Side-chain swaps in a minibinder against MraZ

The target is the transcriptional regulator MraZ: MFRGATQINLDSKGRLTVPTRYRAMLNEESQGQMVCTIDLHQPCLLLYTLSEWEIIEEKLSRLSSMNPAERRVQRLLLGHASECQMDSAGRLLLANTLRQHAGLVKEVMLVGQFNKFELWDEQAWYQQVKDDIAAEQSTQEPLSVRLQELSL

The starting binder is: RTEREEDKEAAFQALALTLRLVRLAGSSDSPAARAYKQQGRRLVARSREEFGEEAEQNPDFQELERLALQ

The two are predicted to dock like this:
């Protein structure tokens, strides 16, 4: 499972360098084959191994094309999915349209989120963290059942 | 086609996609709506800086700028 946030830089061609600690597992799991797409709710990209993406694709294939909300999810996630291959130097080329969408220019945060990574513009990531902290301190929404049961 | 022209096309596609996501979130004050409005402001600012008048003349740029200020 992936966890933690690591600042990385894109090069002038739009490639990111995967931190060394992840490279062996990504090569073993999918031979460095990755899939990148948009997030529906946050201005970041989602980065999956190909094997994990196939699990996500299976789930999406079960949605009803007659349900407009489910159809939109399919179009947005599948329609913007881009395959990318980690090279021998650990670099991934992100599609230009995805980089522009997420505002990825130079400073990027690679955020581990269990079965996937999120890719954020660094400033956008810190703004998101700041907003999350503010929401936690000021929200009066009731905790979900799972949050009420969580012991840290 | 040049690298700059490819960047411009991709940036304009990003404006269009972000505009659709802002509209999908609607006028609500949801976390997603706020996040994509902030992203819209960022993309508008970067496109203006990189492409100037060409960006400002783009209809998606204009509408995204208008919605992101609401």
């Amino acid at each position: 499972m992936f966890r933690g946030a690591t600042q990385i830089n894109l090069d002038s061609k739009g490639r990111l360098t995967v931190p060394t600690r992840y490279r062996a597992m990504l090569n073993e799991e999918s031979q460095g084959q990755m899939v990148c797409t948009i997030d529906l709710h946050q201005p970041c990209l989602l980065l999956y191994t190909l094997s994990e993406w196939e699990i996500i694709e299976e789930k999406l294939s079960r949605l009803s094309s007659m349900n407009p909300a489910e159809r939109r999810v399919q179009r947005l996630l599948l329609g913007h999915a881009s395959e990318c291959q980690m090279d021998s130097a650990g670099r991934l080329l992100l599609a230009n349209t995805l980089r522009q969408h997420a505002g990825l220019v130079k400073e990027v945060m690679l955020v581990g989120q269990f079965n996937k990574f999120e890719l954020w513009d660094e400033q956008a990531w810190y703004q998101q963290v700041k907003d999350d902290i503010a929401a936690e301190q000021s929200t009066q929404e009731p905790l979900s059942v799972r949050l009420q049961e969580l012991s840290l | 086609r040049t690298e700059r022209e490819e960047d411009k096309e991709a940036a304009f596609q990003a404006l269009a996609l972000t505009l659709r996501l802002v509209r999908l979130a609607g006028s609500s004050d949801s976390p997603a709506a706020r996040a994509y409005k902030q992203q819209g402001r960022r993309l508008v600012a970067r496109s203006r800086e990189e492409f100037g008048e060409e960006a400002e003349q783009n209809p998606d740029f204009q509408e995204l700028e208008r919605l992101a200020l609401q």

Every structure here is predicted, and every effect on binding is computed from the modelled interface rather than measured.

The first candidate swaps the binder's alanine 14 to leucine and alanine 35 to histidine. Ala14, in helix 1, rests against the target's Gln100 and His101, and Ala35, in helix 2, against its Pro43. The candidate scores far below the start, which remains the running best. No reliable complex emerges, perhaps because at least one site lacks room for a larger side chain.

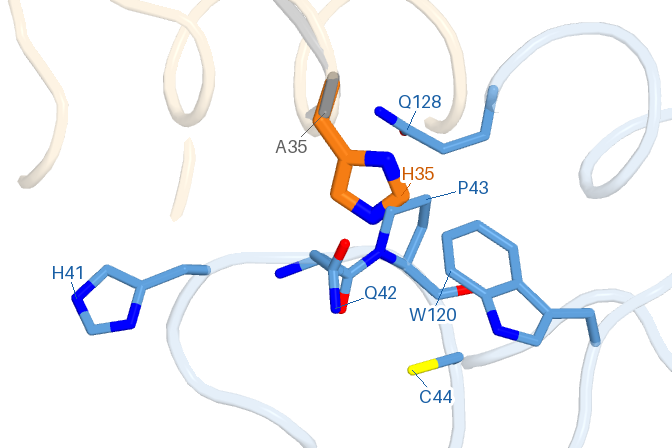
Alanine 35 to histidine on the earlier pose, with the old side chain gray, the new one orange, and target residues including His41 and Pro43 blue. Here and below, any dashes link polar atoms that lie close in one sampled model; the discussion ignores those that don't recur across predictions.

Leucine 21 to lysine comes with leucine 43 to alanine. Leu21, in helix 1, grazes target Leu40, Leu76 and His101; Leu43, in helix 2, grazes target Gln100, His101 and Gly103. Predicted binding is greatly reduced, and both swaps are dropped. The binder's placement becomes uncertain. A charge among leucines may be costly, or alanine may leave the binder's helices poorly supported.

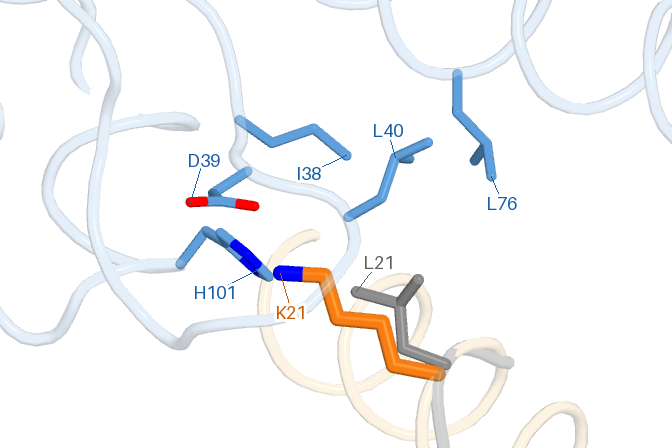
Leucine 21 to lysine on the earlier pose, near target Leu40, Leu76 and His101.

In helix 2, tyrosine 36 to tryptophan is paired with arginine 42 to asparagine. Tyr36 lies against target His41, Gln42, Pro43 and His101 and hydrogen-bonds to the backbone of Asp39 and Gln42. Binder Arg42 forms a salt bridge with target Asp121. This candidate ranks far better and becomes the running best. Trp36 covers the same residues without tyrosine's hydrogen bonds, while Asn42 has no lasting partner. Binder Gln13 and Gln39 gain packing against target Thr97 and Ala102, respectively, while binder Ala32 leaves target His41 and binder Arg46 loses its bond to target Gly103. The broader ring plausibly fits the loop better, though neither swap is tested alone.

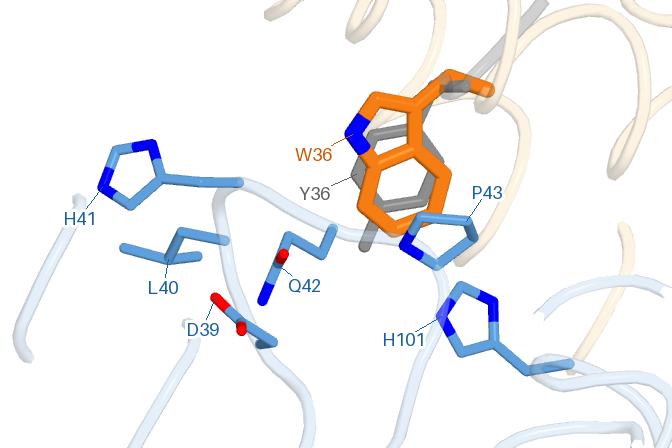
Tyrosine 36 to tryptophan beside target His41, Gln42, Pro43 and His101.

Next come tryptophan 36 to leucine and glutamine 39 to tyrosine. Trp36 covers the target's His41 loop, while Gln39, a turn along, touches target Pro43 and Ala102 and bonds to the backbone of His101 and Ala102. The pair is computed to be strongly unfavorable and is discarded. No dependable pose results; leucine may cover too little of the loop, or tyrosine may crowd it.

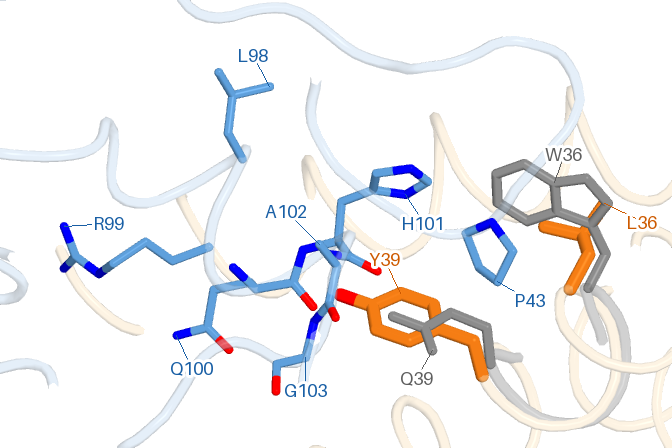
Glutamine 39 to tyrosine and tryptophan 36 to leucine on the earlier pose, near target Pro43, His101 and Ala102.

Alanine 25 to histidine, in helix 1, and glutamine 38 to arginine, in helix 2, alter residues without persistent target contacts. Predicted binding is improved, and both carry forward. His25 meets target His41 and bonds to the backbone of Leu40. Arg38 lies along target Gln127 and forms a salt bridge with Asp131. Either or both may help by extending the interface.

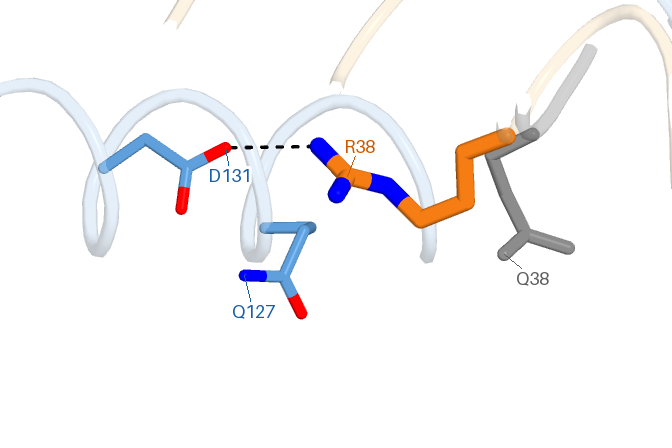
Glutamine 38 to arginine with target Gln127 and Asp131.

Another candidate takes aspartate 7 to asparagine and leucine 17 to glutamine, both in helix 1. Asp7 hydrogen-bonds to target Asn96, and Leu17 nestles among target Ile38, His80 and His101. It ranks far worse than the running best and is set aside. Asn7 keeps its bond. Gln17 bonds to both histidines but leaves Ile38, and binder Thr18 and Arg46 lose their bonds to the target. The new polar contacts probably do not repay the lost hydrophobic packing.

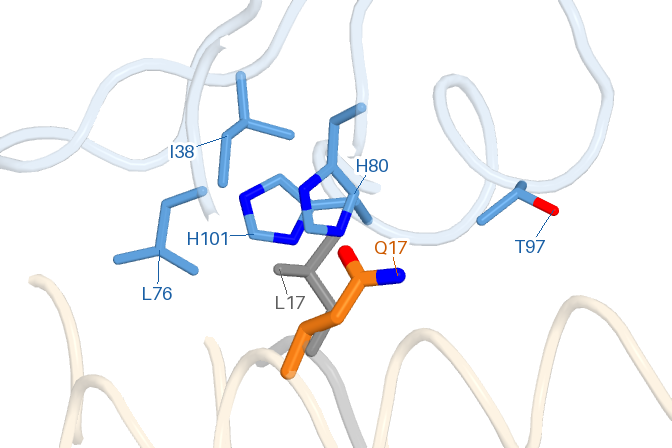
Leucine 17 to glutamine among target Ile38, His80 and His101.

Glutamine 13 to histidine accompanies glutamine 39 to phenylalanine. Gln13, in helix 1, touches and hydrogen-bonds to target Thr97; Gln39 bonds to the target backbone at His101 and Ala102. The combination is predicted to be highly deleterious and is not kept. The complex cannot be modelled with confidence, possibly because a rigid ring at 39 is too bulky so near the target backbone.

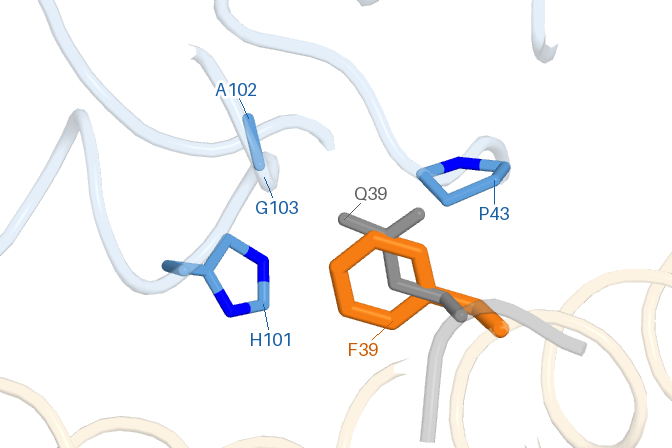
Glutamine 39 to phenylalanine near target Pro43, His101 and Ala102.

Glutamine 13 to histidine is then combined with tryptophan 36 to tyrosine, changing the residues against target Thr97 and the His41 loop. The candidate scores far below the running best, which stands. His13 still touches Thr97 but bonds to target His80 instead. Tyr36 trades tryptophan's current bond to the His41 backbone for its own earlier ones, and does not pack against target His101. This again suggests a preference for tryptophan, although His13 may share the cost.

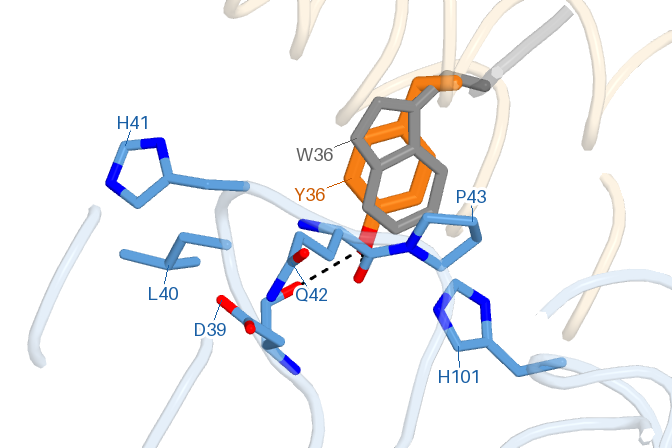
Tryptophan 36 to tyrosine beside target Asp39, His41, Gln42 and His101.

Leucine 17 to tryptophan and arginine 38 to tyrosine replace the residue against target Ile38, His80 and His101 and the one paired with target Asp131. Predicted binding is sharply reduced, so neither stays. No trustworthy arrangement is found. Tryptophan may overfill the leucine's site, and tyrosine lacks the charge for a salt bridge.

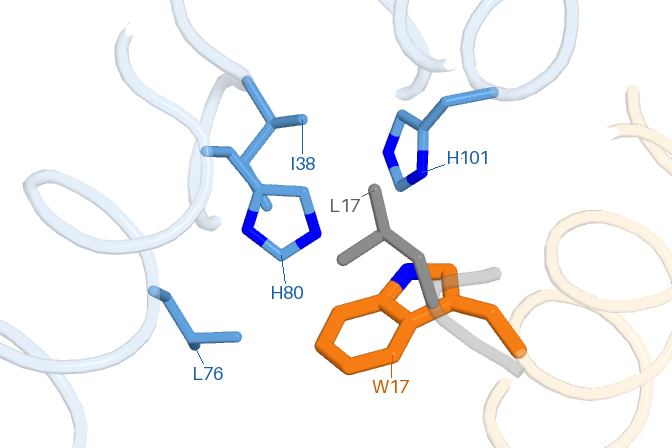
Leucine 17 to tryptophan among target Ile38, Leu76, His80 and His101.

Alanine 10 to tyrosine and alanine 14 to threonine fall on adjacent turns of helix 1, where Ala10 touches target Asn96 and Ala14 touches target Gln100 and His101. The pair ranks far worse and is dropped. The pose is unresolved; the helix may lie too close to the target here for larger groups.

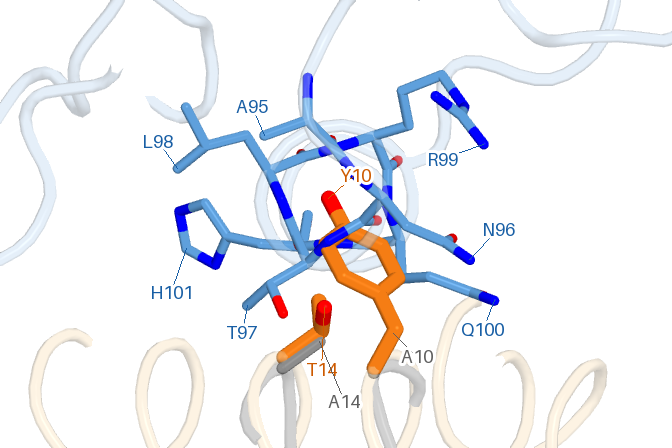
Alanine 10 to tyrosine and alanine 14 to threonine on the earlier pose, by target Asn96, Gln100 and His101.

Alanine 14 to histidine is tried with histidine 25 to leucine. Ala14 faces target Gln100 and His101, and His25 engages target Leu40 and His41. These swaps are computed to be very unfavorable, leaving the running best in place. The binder has no convincing position. A ring at 14 could clash, and a leucine side chain cannot hydrogen-bond to the loop.

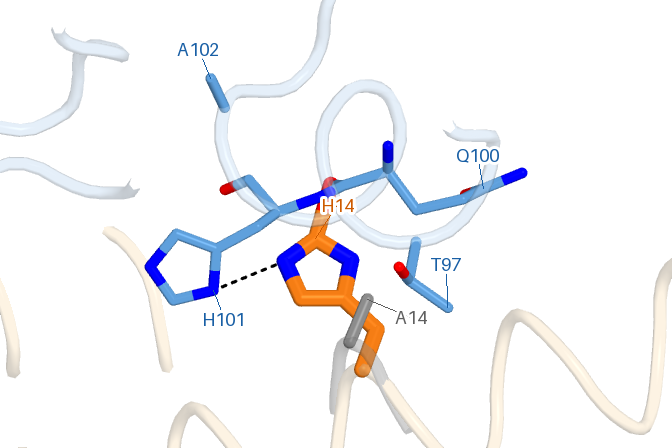
Alanine 14 to histidine near target Thr97, Gln100 and His101.

Glutamine 39 to serine joins glutamate 50 to arginine in helix 2. Gln39 contacts target Pro43, His101 and Ala102, while Glu50 has no regular partner. The candidate scores above the running best and replaces it. Ser39 keeps the Pro43 contact but gives up the backbone bonds, Arg50 hydrogen-bonds to target Gln100, and binder Leu21 settles against target His101. Glutamine's bonds thus seem dispensable, and the gain could come from serine's smaller size, arginine's reach, or both.

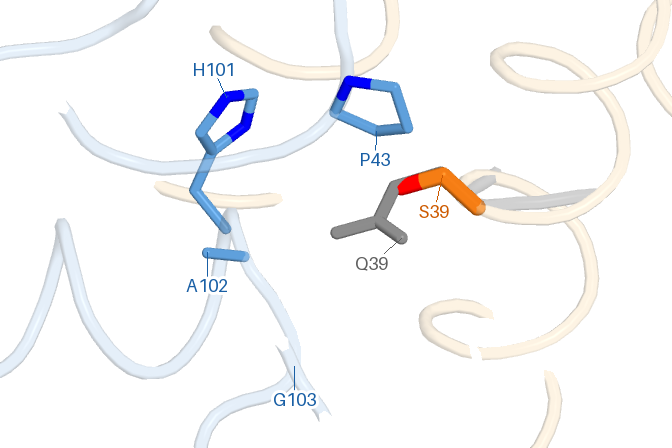
Glutamine 39 to serine near target Pro43, His101 and Ala102.

Leucine 24 to phenylalanine and serine 39 to aspartate follow. Leu24, in helix 1, only brushes target Leu40, and Ser39 sits against target Pro43. Together they are predicted to be strongly deleterious and are rejected. The binder shifts: Phe24 skims target Leu76 and His101, binder Asp39 holds no stable contact, and Trp36 loses its bond to the target's His41 backbone. A negative charge near backbone carbonyls, or the added bulk at 24, may drive the shift.

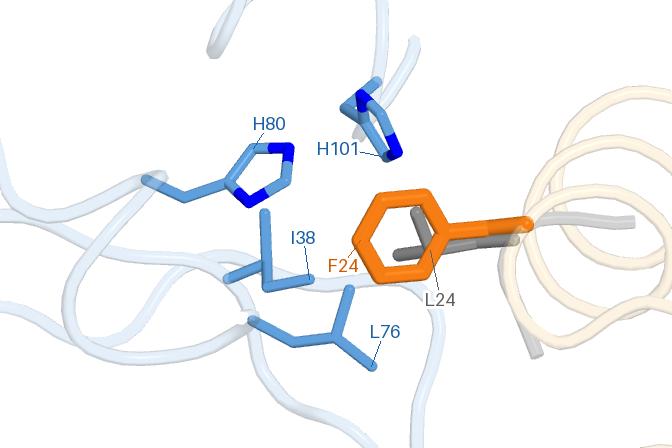
Leucine 24 to phenylalanine, with the old binder laid onto the new pose, near target Leu76 and His101.

Glutamine 13 to leucine and alanine 14 to tyrosine change neighbors that contact target Thr97, Gln100 and His101. The candidate ranks far worse, and the running best is retained. No credible pose forms. Leucine cannot make the Thr97 hydrogen bond, and tyrosine is probably too large for the alanine's space.

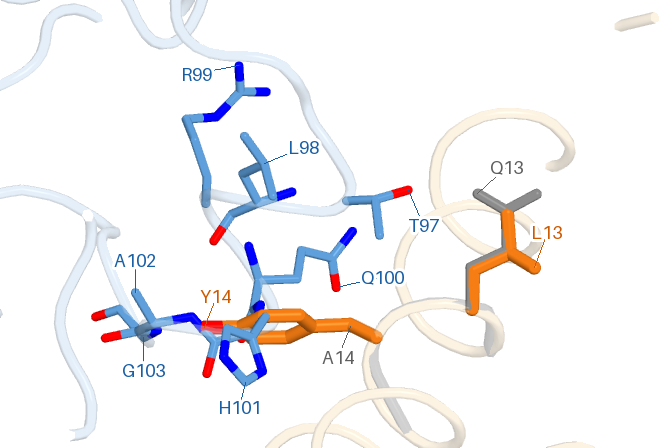
Alanine 14 to tyrosine and glutamine 13 to leucine on the earlier pose, by target Thr97, Gln100 and His101.

In helix 2, proline 31 to leucine goes with arginine 38 to leucine. Pro31 lightly contacts target Ala135, and Arg38 engages target Gln127 and Asp131. Predicted binding is much reduced, and neither is adopted. Leu31 presses against Ala135, but Leu38 finds no lasting contact, and Trp36 loses its backbone bond to target His41. The missing salt bridge likely outweighs the added packing.

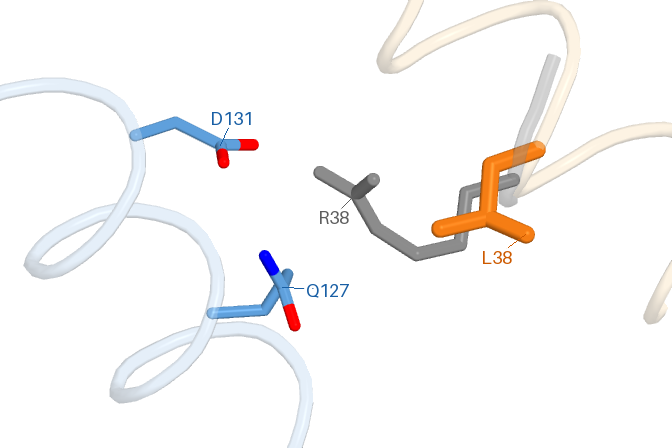
Arginine 38 to leucine with target Gln127 and Asp131.

Alanine 10 to histidine and alanine 14 to threonine replace the methyl groups facing target Asn96, Gln100 and His101. This pair scores far below the running best and is not carried forward. The binding mode is unclear. Crowding is again plausible, and branched threonine also suits a helix less well than alanine.

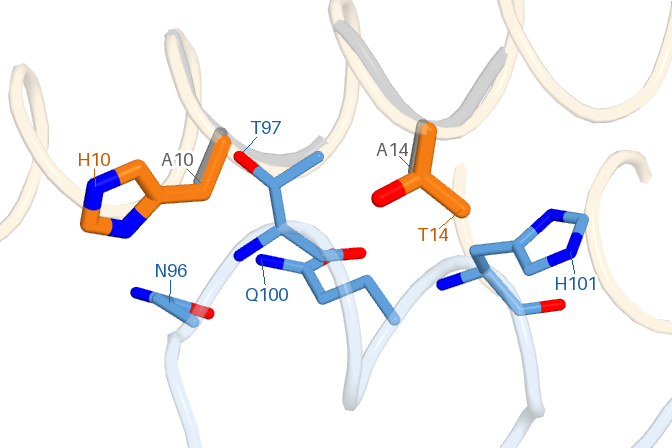
Alanine 14 to threonine and alanine 10 to histidine on the earlier pose, by target Asn96, Gln100 and His101.

The overall best carries His25, Trp36, Arg38, Ser39, Asn42 and Arg50, has a confidently predicted interface, and ranks far better than the start: RTEREEDKEAAFQALALTLRLVRLHGSSDSPAARAWKRSGRNLVARSRERFGEEAEQNPDFQELERLALQ

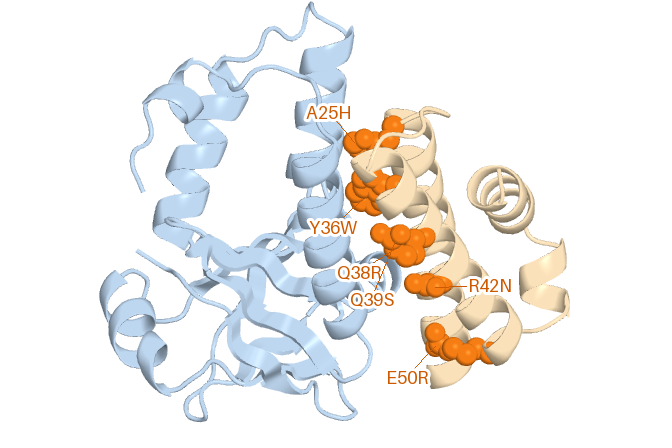
The whole final complex, with the target pale blue, the binder pale orange, and side chains that differ from the start as orange spheres.

Because the swaps come in pairs, preferences at single positions are inferences. On binder helix 1, the predictions favor small residues at 10 and 14 against the target helix spanning Asn96 to His101, and leucines at 17 and 21 by target Ile38, Leu40 and His101. Around them, binder Asp7, Gln13, Thr18 and His25 supply hydrogen bonds.

On helix 2, they favor alanine at 35 and serine at 39 against target Pro43, tryptophan at 36 across the target's His41 loop, and arginines at 38 and 50 reaching target Asp131 and Gln100. They disfavor candidates that enlarge the contacting alanines, put polar groups at 17 or 21, place a bulky ring at 17, 24 or 39 or an acid at 39, shrink Trp36, or remove the positive charge at 38.